Designing a minibinder against arsenate reductase ArsC

The binder covers a patch of bacterial arsenate reductase ArsC where an exposed strand runs beside a helix carrying both charged and nonpolar side chains. The structures and all effects on binding described here are computed, not measured.

Target sequence: MAKLLFLCIENANRTQMAEAFAKIYGGDHVEVYSAGINPVEAVNPVAVEAMKELGYDISEQLPTFINELPDVEFDYVVNMGIGYEYTSIPAKNRLEWDLPNPKELDLKEYRKVRDLIEGNVKILVNKLEPAKD

Starting binder sequence: QELSEEELLELLKEKAEEYLEENDDEEAEERLSDDYVASVTKDDDGRILLVISVYDEDNILIVFGLDLDGNFYVYTFDKDGNFYIVEEYSLQ

At the start, the binder's first strand pairs with the target strand from Arg94 to Asp98, while its sheet lies across the target helix from Lys112 to Asn126. All mutations are in the binder, and each trial builds on, and is compared with, the best design so far.

1. Problem: Phe77 rests on target Lys122 and Phe83 on target Asn126, while Asn82 has no steady partner. What follows from Phe77 to Val, Asn82 to Gln and Phe83 to Leu? Solution: The modelled interface deteriorates sharply, and no reliable pose emerges. The short valine may fail to reach the lysine's hydrocarbon stem, though the three mutations cannot be judged separately.

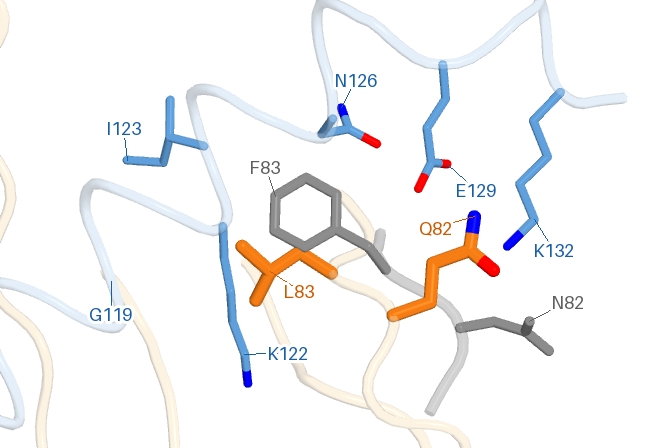
Phe83 to Leu and Asn82 to Gln near target Lys122, Asn126 and Lys132, with old side chains gray, new ones orange and target residues blue. Here and below, any dashes link polar atoms that lie close in one sampled model; the discussion ignores those that don't recur across predictions.

2. Problem: Lys42 pairs its backbone with target Glu96, Ser53 hydrogen-bonds to the backbone of target Asp115, and Val63 covers target Gly119 and Ile123. How do Lys42 to Val, Ser53 to Asp and Val63 to Met fare? Solution: The variant is far less likely to bind, by the model, and its placement is uncertain. Asp53 would plausibly be repelled by target Asp115.

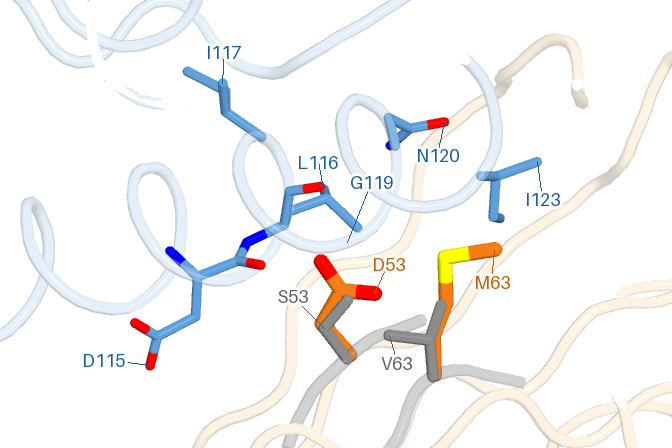
Ser53 to Asp and Val63 to Met near target Asp115, Gly119 and Ile123.

3. Problem: Ile52 grazes target Leu116, Tyr75 lies on target Ile123, and Phe77 on target Lys122. What comes of Ile52 to Leu, Tyr75 to Arg and Phe77 to Met? Solution: The design underperforms badly in silico, with no dependable pose. Two rings are gone, and arginine probably suits neither the nonpolar isoleucine nor the positive lysine beside it.

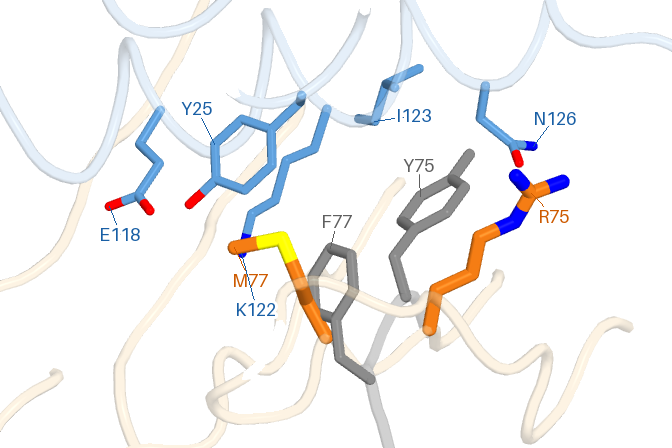
Phe77 to Met and Tyr75 to Arg near target Lys122 and Ile123.

4. Problem: Val40, Lys42 and Asp44 make backbone hydrogen bonds with target Asp98, Glu96 and Arg94, respectively. What do Val40 to Tyr, Lys42 to Arg and Asp44 to Tyr do? Solution: They are expected to hurt a great deal. Tyr40 and Arg42 keep their pairing. Tyr44 hydrogen-bonds to target Glu85 and Arg94 but loses the backbone pairing, which may loosen this end of the joined strands.

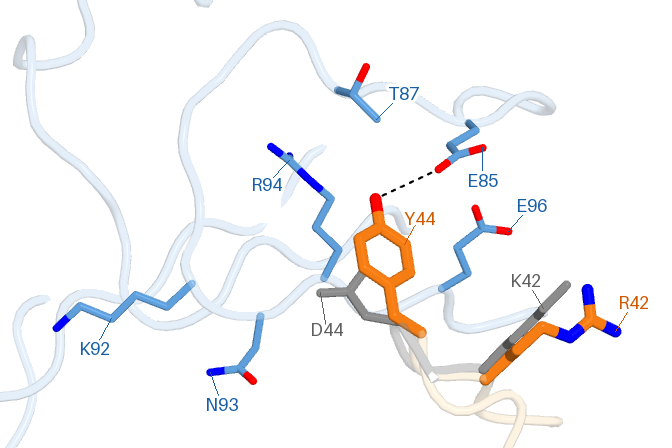
Asp44 to Tyr and Lys42 to Arg near target Glu85, Arg94 and Glu96.

5. Problem: Asp44 holds target Arg94, Ser53 meets target Asp115, and Phe83 meets target Asn126. Tyr55 lies on target Leu54 and Asp115 and hydrogen-bonds to Glu118. What is the effect of Asp44 to Glu, Ser53 to Ala, Tyr55 to Val and Phe83 to Leu? Solution: The modelled interface deteriorates. Leu83 keeps its partner, Glu44 shifts to target Asn93, Ala53 leans on target Leu116, and Val55 hardly reaches target Asp115. The lost hydrogen bonds at 44, 53 and 55 are a likely cost.

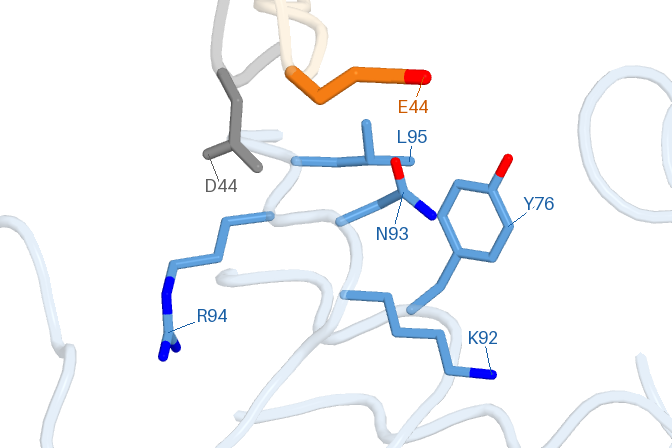
Asp44 to Glu near target Asn93 and Arg94.

6. Problem: Val40 pairs with target Asp98, Val51 sits on target Asn120 and Ile123, and Tyr55 and Leu61 both touch target Glu118. How does the design respond to Val40 to Leu, Val51 to Ala, Tyr55 to Phe and Leu61 to Met? Solution: Binding becomes much less likely, by the model, which cannot settle on a pose. Phenylalanine lacks the hydroxyl that bonds to the glutamate, and alanine may leave a gap over the helix.

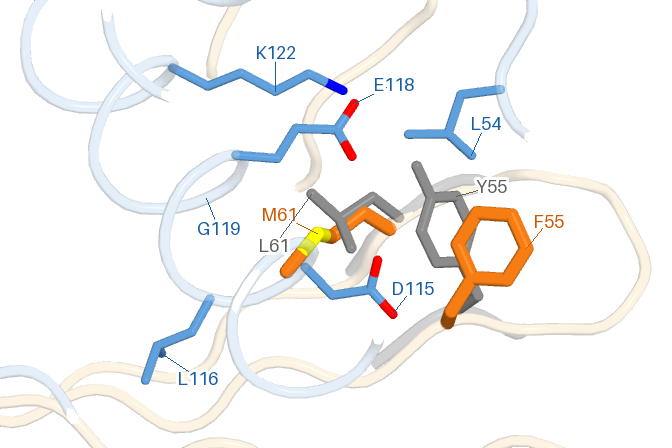
Tyr55 to Phe and Leu61 to Met near target Leu54, Asp115 and Glu118.

7. Problem: Ala38 brushes target Asp98, Pro100 and Leu116, Tyr55 bonds to target Glu118, and Asn82 has no regular contact. What happens with Ala38 to Val, Tyr55 to Trp and Asn82 to Thr? Solution: The set is expected to hurt severely, and no trustworthy complex forms. Tryptophan may be unable to reproduce the tyrosine's hydrogen bond, or valine may crowd the loop.

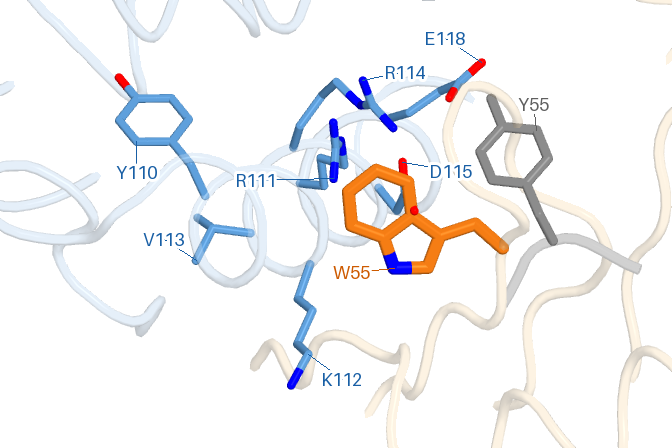
Tyr55 to Trp near target Asp115 and Glu118.

8. Problem: Ala38 skims target Pro100 and its surroundings, Val63 and Tyr75 share target Ile123, and Phe83 touches target Asn126. What results from Ala38 to Gly, Val63 to Tyr, Tyr75 to Phe and Phe83 to Tyr? Solution: The variant performs about the same in silico and is not kept. The rings at 75 and 83 retain their partners, suggesting that a hydroxyl matters little at either. Tyr63 hydrogen-bonds to the backbone of target Asp115 and Gly119, perhaps offsetting contacts lost by Ser39, Val51 and Ser53.

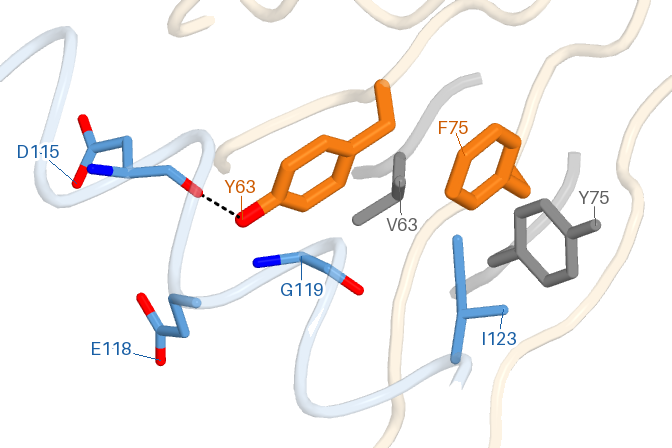
Val63 to Tyr and Tyr75 to Phe near target Asp115, Gly119 and Ile123.

9. Problem: Ser39 nestles against target Leu99 and Leu116 and hydrogen-bonds to Asn120. Ile52 grazes target Leu116, Leu61 touches target Glu118, and Val63 covers target Gly119 and Ile123. How do Ser39 to Gln, Ile52 to Thr, Leu61 to Asn and Val63 to Ile compare? Solution: They underperform by a wide margin in silico, leaving the pose in doubt. Glutamine may be too long for the serine's niche, and the polar replacements may weaken packing.

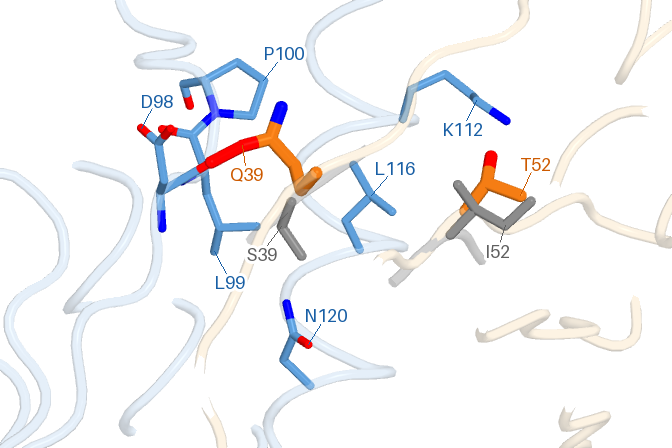
Ser39 to Gln and Ile52 to Thr near target Leu99, Leu116 and Asn120.

10. Problem: Asp44 bonds to target Arg94, Ser53 to target Asp115, and Tyr75 covers target Ile123. What do Asp44 to Asn, Ser53 to Arg and Tyr75 to Leu bring? Solution: The modelled interface deteriorates greatly, and the binder has no convincing placement. Arginine could complement the aspartate's charge but may not fit where serine approaches the helix backbone.

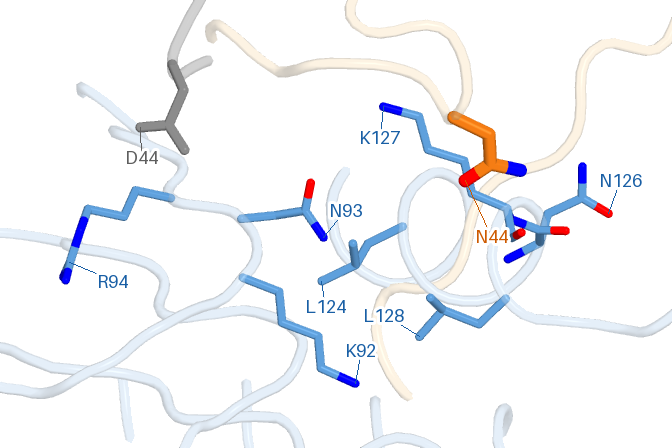
Asp44 to Asn near target Lys92, Asn93 and Arg94.

11. Problem: Asp35 forms a salt bridge with target Lys112 but sits near the like charge of Glu109. Asp44 holds target Arg94, while Tyr55 and Leu61 meet target Glu118. What follows from Asp35 to Phe, Asp44 to Ser, Tyr55 to Glu and Leu61 to Phe? Solution: The design is far less likely to bind, by the model, with no clear pose. One suspect is Glu55, which would face the negative target residues Asp115 and Glu118.

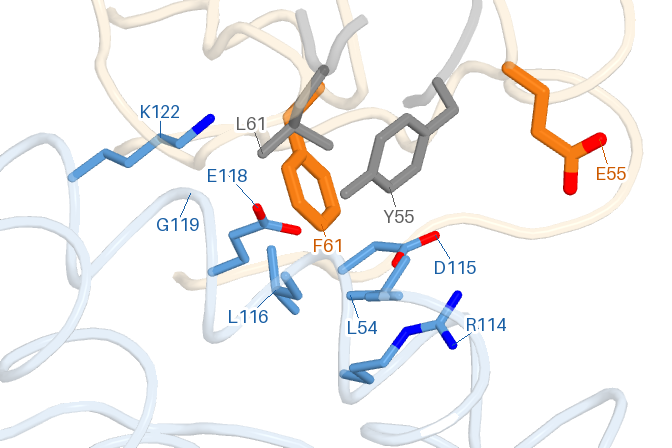
Leu61 to Phe and Tyr55 to Glu near target Asp115 and Glu118.

12. Problem: Asp35 pairs with target Lys112, Val37 touches target Pro100, Lys112 and Leu116, Asp44 holds target Arg94, and Asn82 has no steady partner. How do Asp35 to Met, Val37 to Leu, Asp44 to Lys and Asn82 to Trp fare? Solution: They are expected to hurt considerably, and the pose is unresolved. Lys44 might be repelled by target Lys92 and Arg94, though no contacts are available to confirm this.

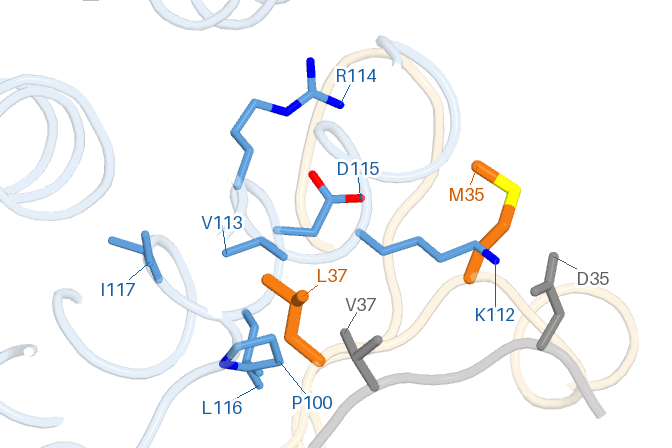
Val37 to Leu and Asp35 to Met near target Pro100, Lys112 and Leu116.

13. Problem: Asp35 and Val37 meet target Lys112, Thr41 rests on target Trp97 and bonds to Asn120, and Asp44 holds target Arg94. What comes of Asp35 to Gly, Val37 to Tyr, Thr41 to Asn and Asp44 to Gln? Solution: The modelled interface improves, and all four are carried forward. Tyr37 spreads over target Pro100, Glu109, Lys112 and Val113 and hydrogen-bonds to Glu109. Gly35 gives up a salt bridge but removes a charge conflict, while Asp34 gains a salt bridge to target Lys108. Asn41 keeps the threonine's contacts, and Gln44 stays paired while also bonding to the backbone of target Lys92. Better coverage at both ends of the strand probably helps, but no single mutation can be credited.

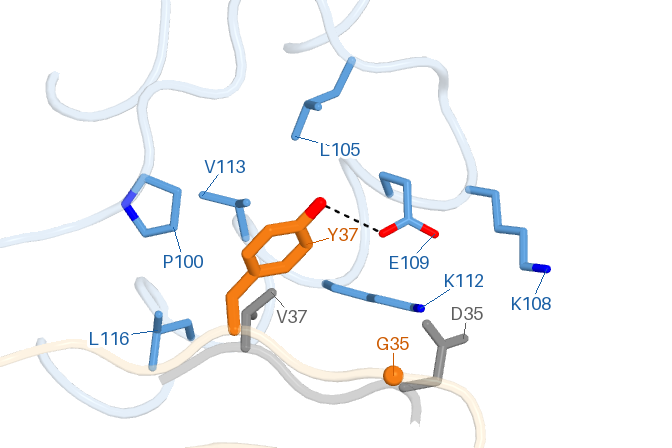
Val37 to Tyr and Asp35 to Gly near target Pro100, Glu109, Lys112 and Val113.

14. Problem: Ser39 and Val51 both touch target Leu116 and Asn120, Lys42 pairs with target Glu96, and Tyr75 covers target Ile123. What do Ser39 to Asp, Lys42 to Leu, Val51 to Asp and Tyr75 to Pro do? Solution: The variant underperforms heavily in silico and yields no credible pose. Burying two carboxylates against leucine is probably costly, and proline may disrupt the binder's strand.

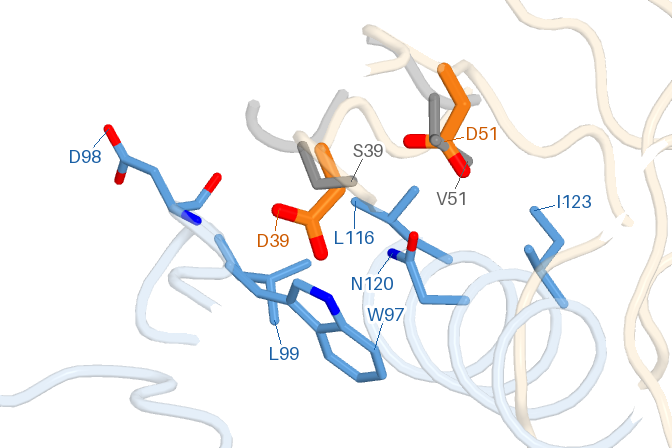
Ser39 to Asp and Val51 to Asp near target Leu99, Leu116 and Asn120.

15. Problem: Tyr37 bonds to target Glu109, Gln44 to target Lys92 and Arg94, Leu61 touches target Glu118, and Val63 covers target Gly119. What happens with Tyr37 to His, Gln44 to Glu, Leu61 to Gln and Val63 to Thr? Solution: The modelled interface deteriorates markedly. His37 keeps its hydrogen bond, Glu44 forms a salt bridge with target Arg94, and Gln61 bonds to target Asp115 and Lys122. However, Thr63 only skims the helix, and His37, Ser53 and Tyr55 lose some packing. The new polar contacts apparently do not make up for this.

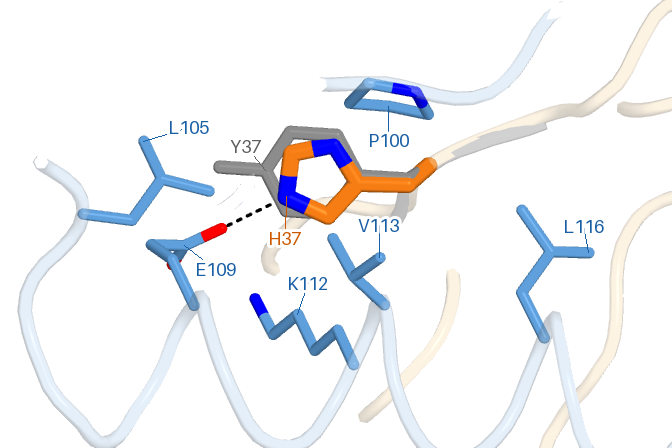
Tyr37 to His near target Pro100, Glu109, Lys112 and Val113.

16. Problem: Lys42 pairs with target Glu96, Phe83 lies on target Lys122 and Asn126, and Ile85 has no steady target contact. What results from Lys42 to Arg, Phe83 to Leu and Ile85 to Asp? Solution: The design is more likely to bind, by the model, and all three are kept. Arg42 pairs as before, Leu83 stays on target Asn126 and adds a hydrogen bond through its backbone, and Asp85 finds no partner. Ser53 and Tyr55 lose some packing, so the contacts do not readily explain the gain. Arg42 and Leu83 also appear in losing variants, which shows how much context matters.

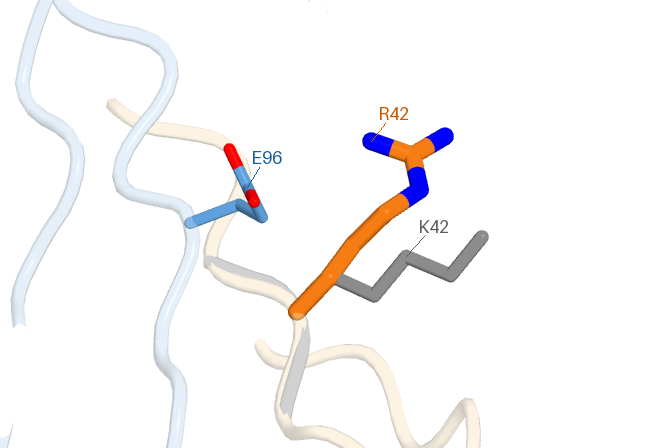
Lys42 to Arg near target Glu96.

17. Problem: Asp43 brushes target Arg94 and Leu95, Ser53 skims target Asp115, Leu116 and Gly119, Leu61 touches target Glu118, and Phe77 rests on target Lys122. How do Asp43 to Trp, Ser53 to Lys, Leu61 to Ile and Phe77 to Tyr compare? Solution: They are expected to hurt greatly, and the binder's position becomes uncertain. Lysine, like arginine earlier, may be too long for position 53, and tryptophan could crowd the paired strands.

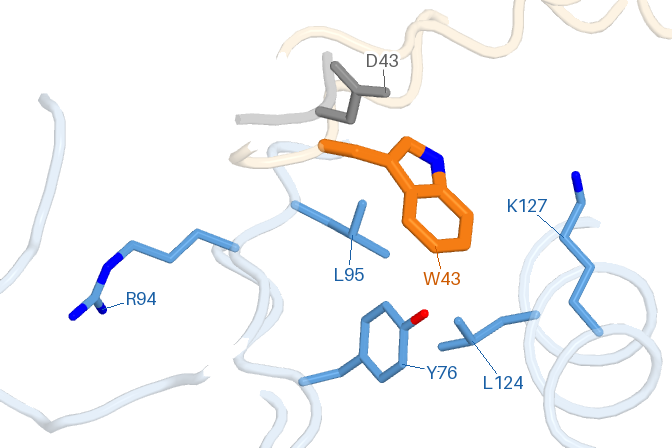
Asp43 to Trp near target Arg94 and Leu95.

18. Problem: Leu61 touches target Glu118, while Ile62 and Thr76 have no steady target contact. What follows from Leu61 to Met, Ile62 to Tyr and Thr76 to Ile? Solution: The modelled interface is essentially unchanged, and the mutations are not kept. Met61 reaches target Asp115, Glu118 and Lys122, while the other two stay clear. Ser53 gains a hydrogen bond and Asp34 loses one, so the changes may cancel.

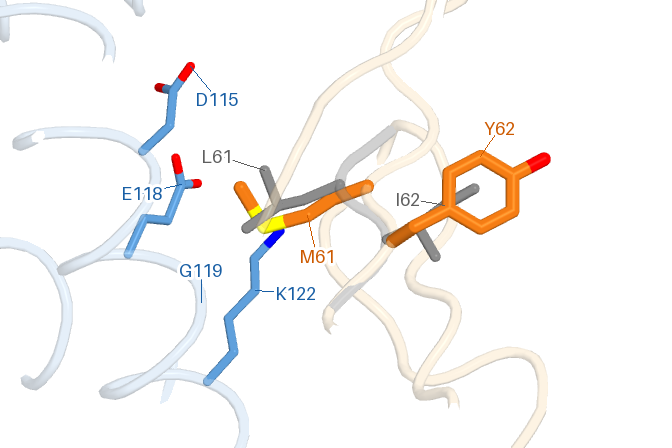
Leu61 to Met and Ile62 to Tyr near target Asp115, Glu118 and Lys122.

The best design overall comes from trial 16 and includes the mutations of trial 13. It far outperforms the starting binder in silico, with a confidently predicted interface.

Final binder sequence: QELSEEELLELLKEKAEEYLEENDDEEAEERLSDGYYASVNRDQDGRILLVISVYDEDNILIVFGLDLDGNFYVYTFDKDGNLYDVEEYSLQ

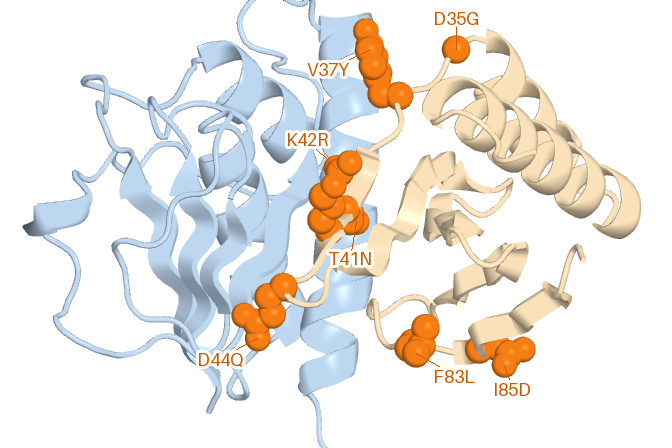
The whole final complex, with the target pale blue, the binder pale orange and side chains that differ from the start as orange spheres.

The predictions favor a binder whose positions 40, 42 and 44 pair through their backbones with target Asp98, Glu96 and Arg94. They favor compact polar side chains at 39 and 41 to bond with target Asn120, and glutamine at 44 to reach the backbone of target Lys92. At the strand's other end, the preferred combination is Gly35 with Tyr37, whose ring covers target Pro100 and Val113 while its hydroxyl meets Glu109.

Over the helix, the predictions favor a small residue at 53, tyrosine at 55 for target Glu118, and largely nonpolar side chains at 51, 61 and 63. They also favor rings at 75 and 77 against target Ile123 and Lys122, with leucine or a ring at 83 on target Asn126. They disfavor charged residues at 39, 51 and 53, negative charge facing target Asp115 and Glu118, and trading helix packing for polar contacts. Because every trial combines mutations, each of these preferences remains an inference.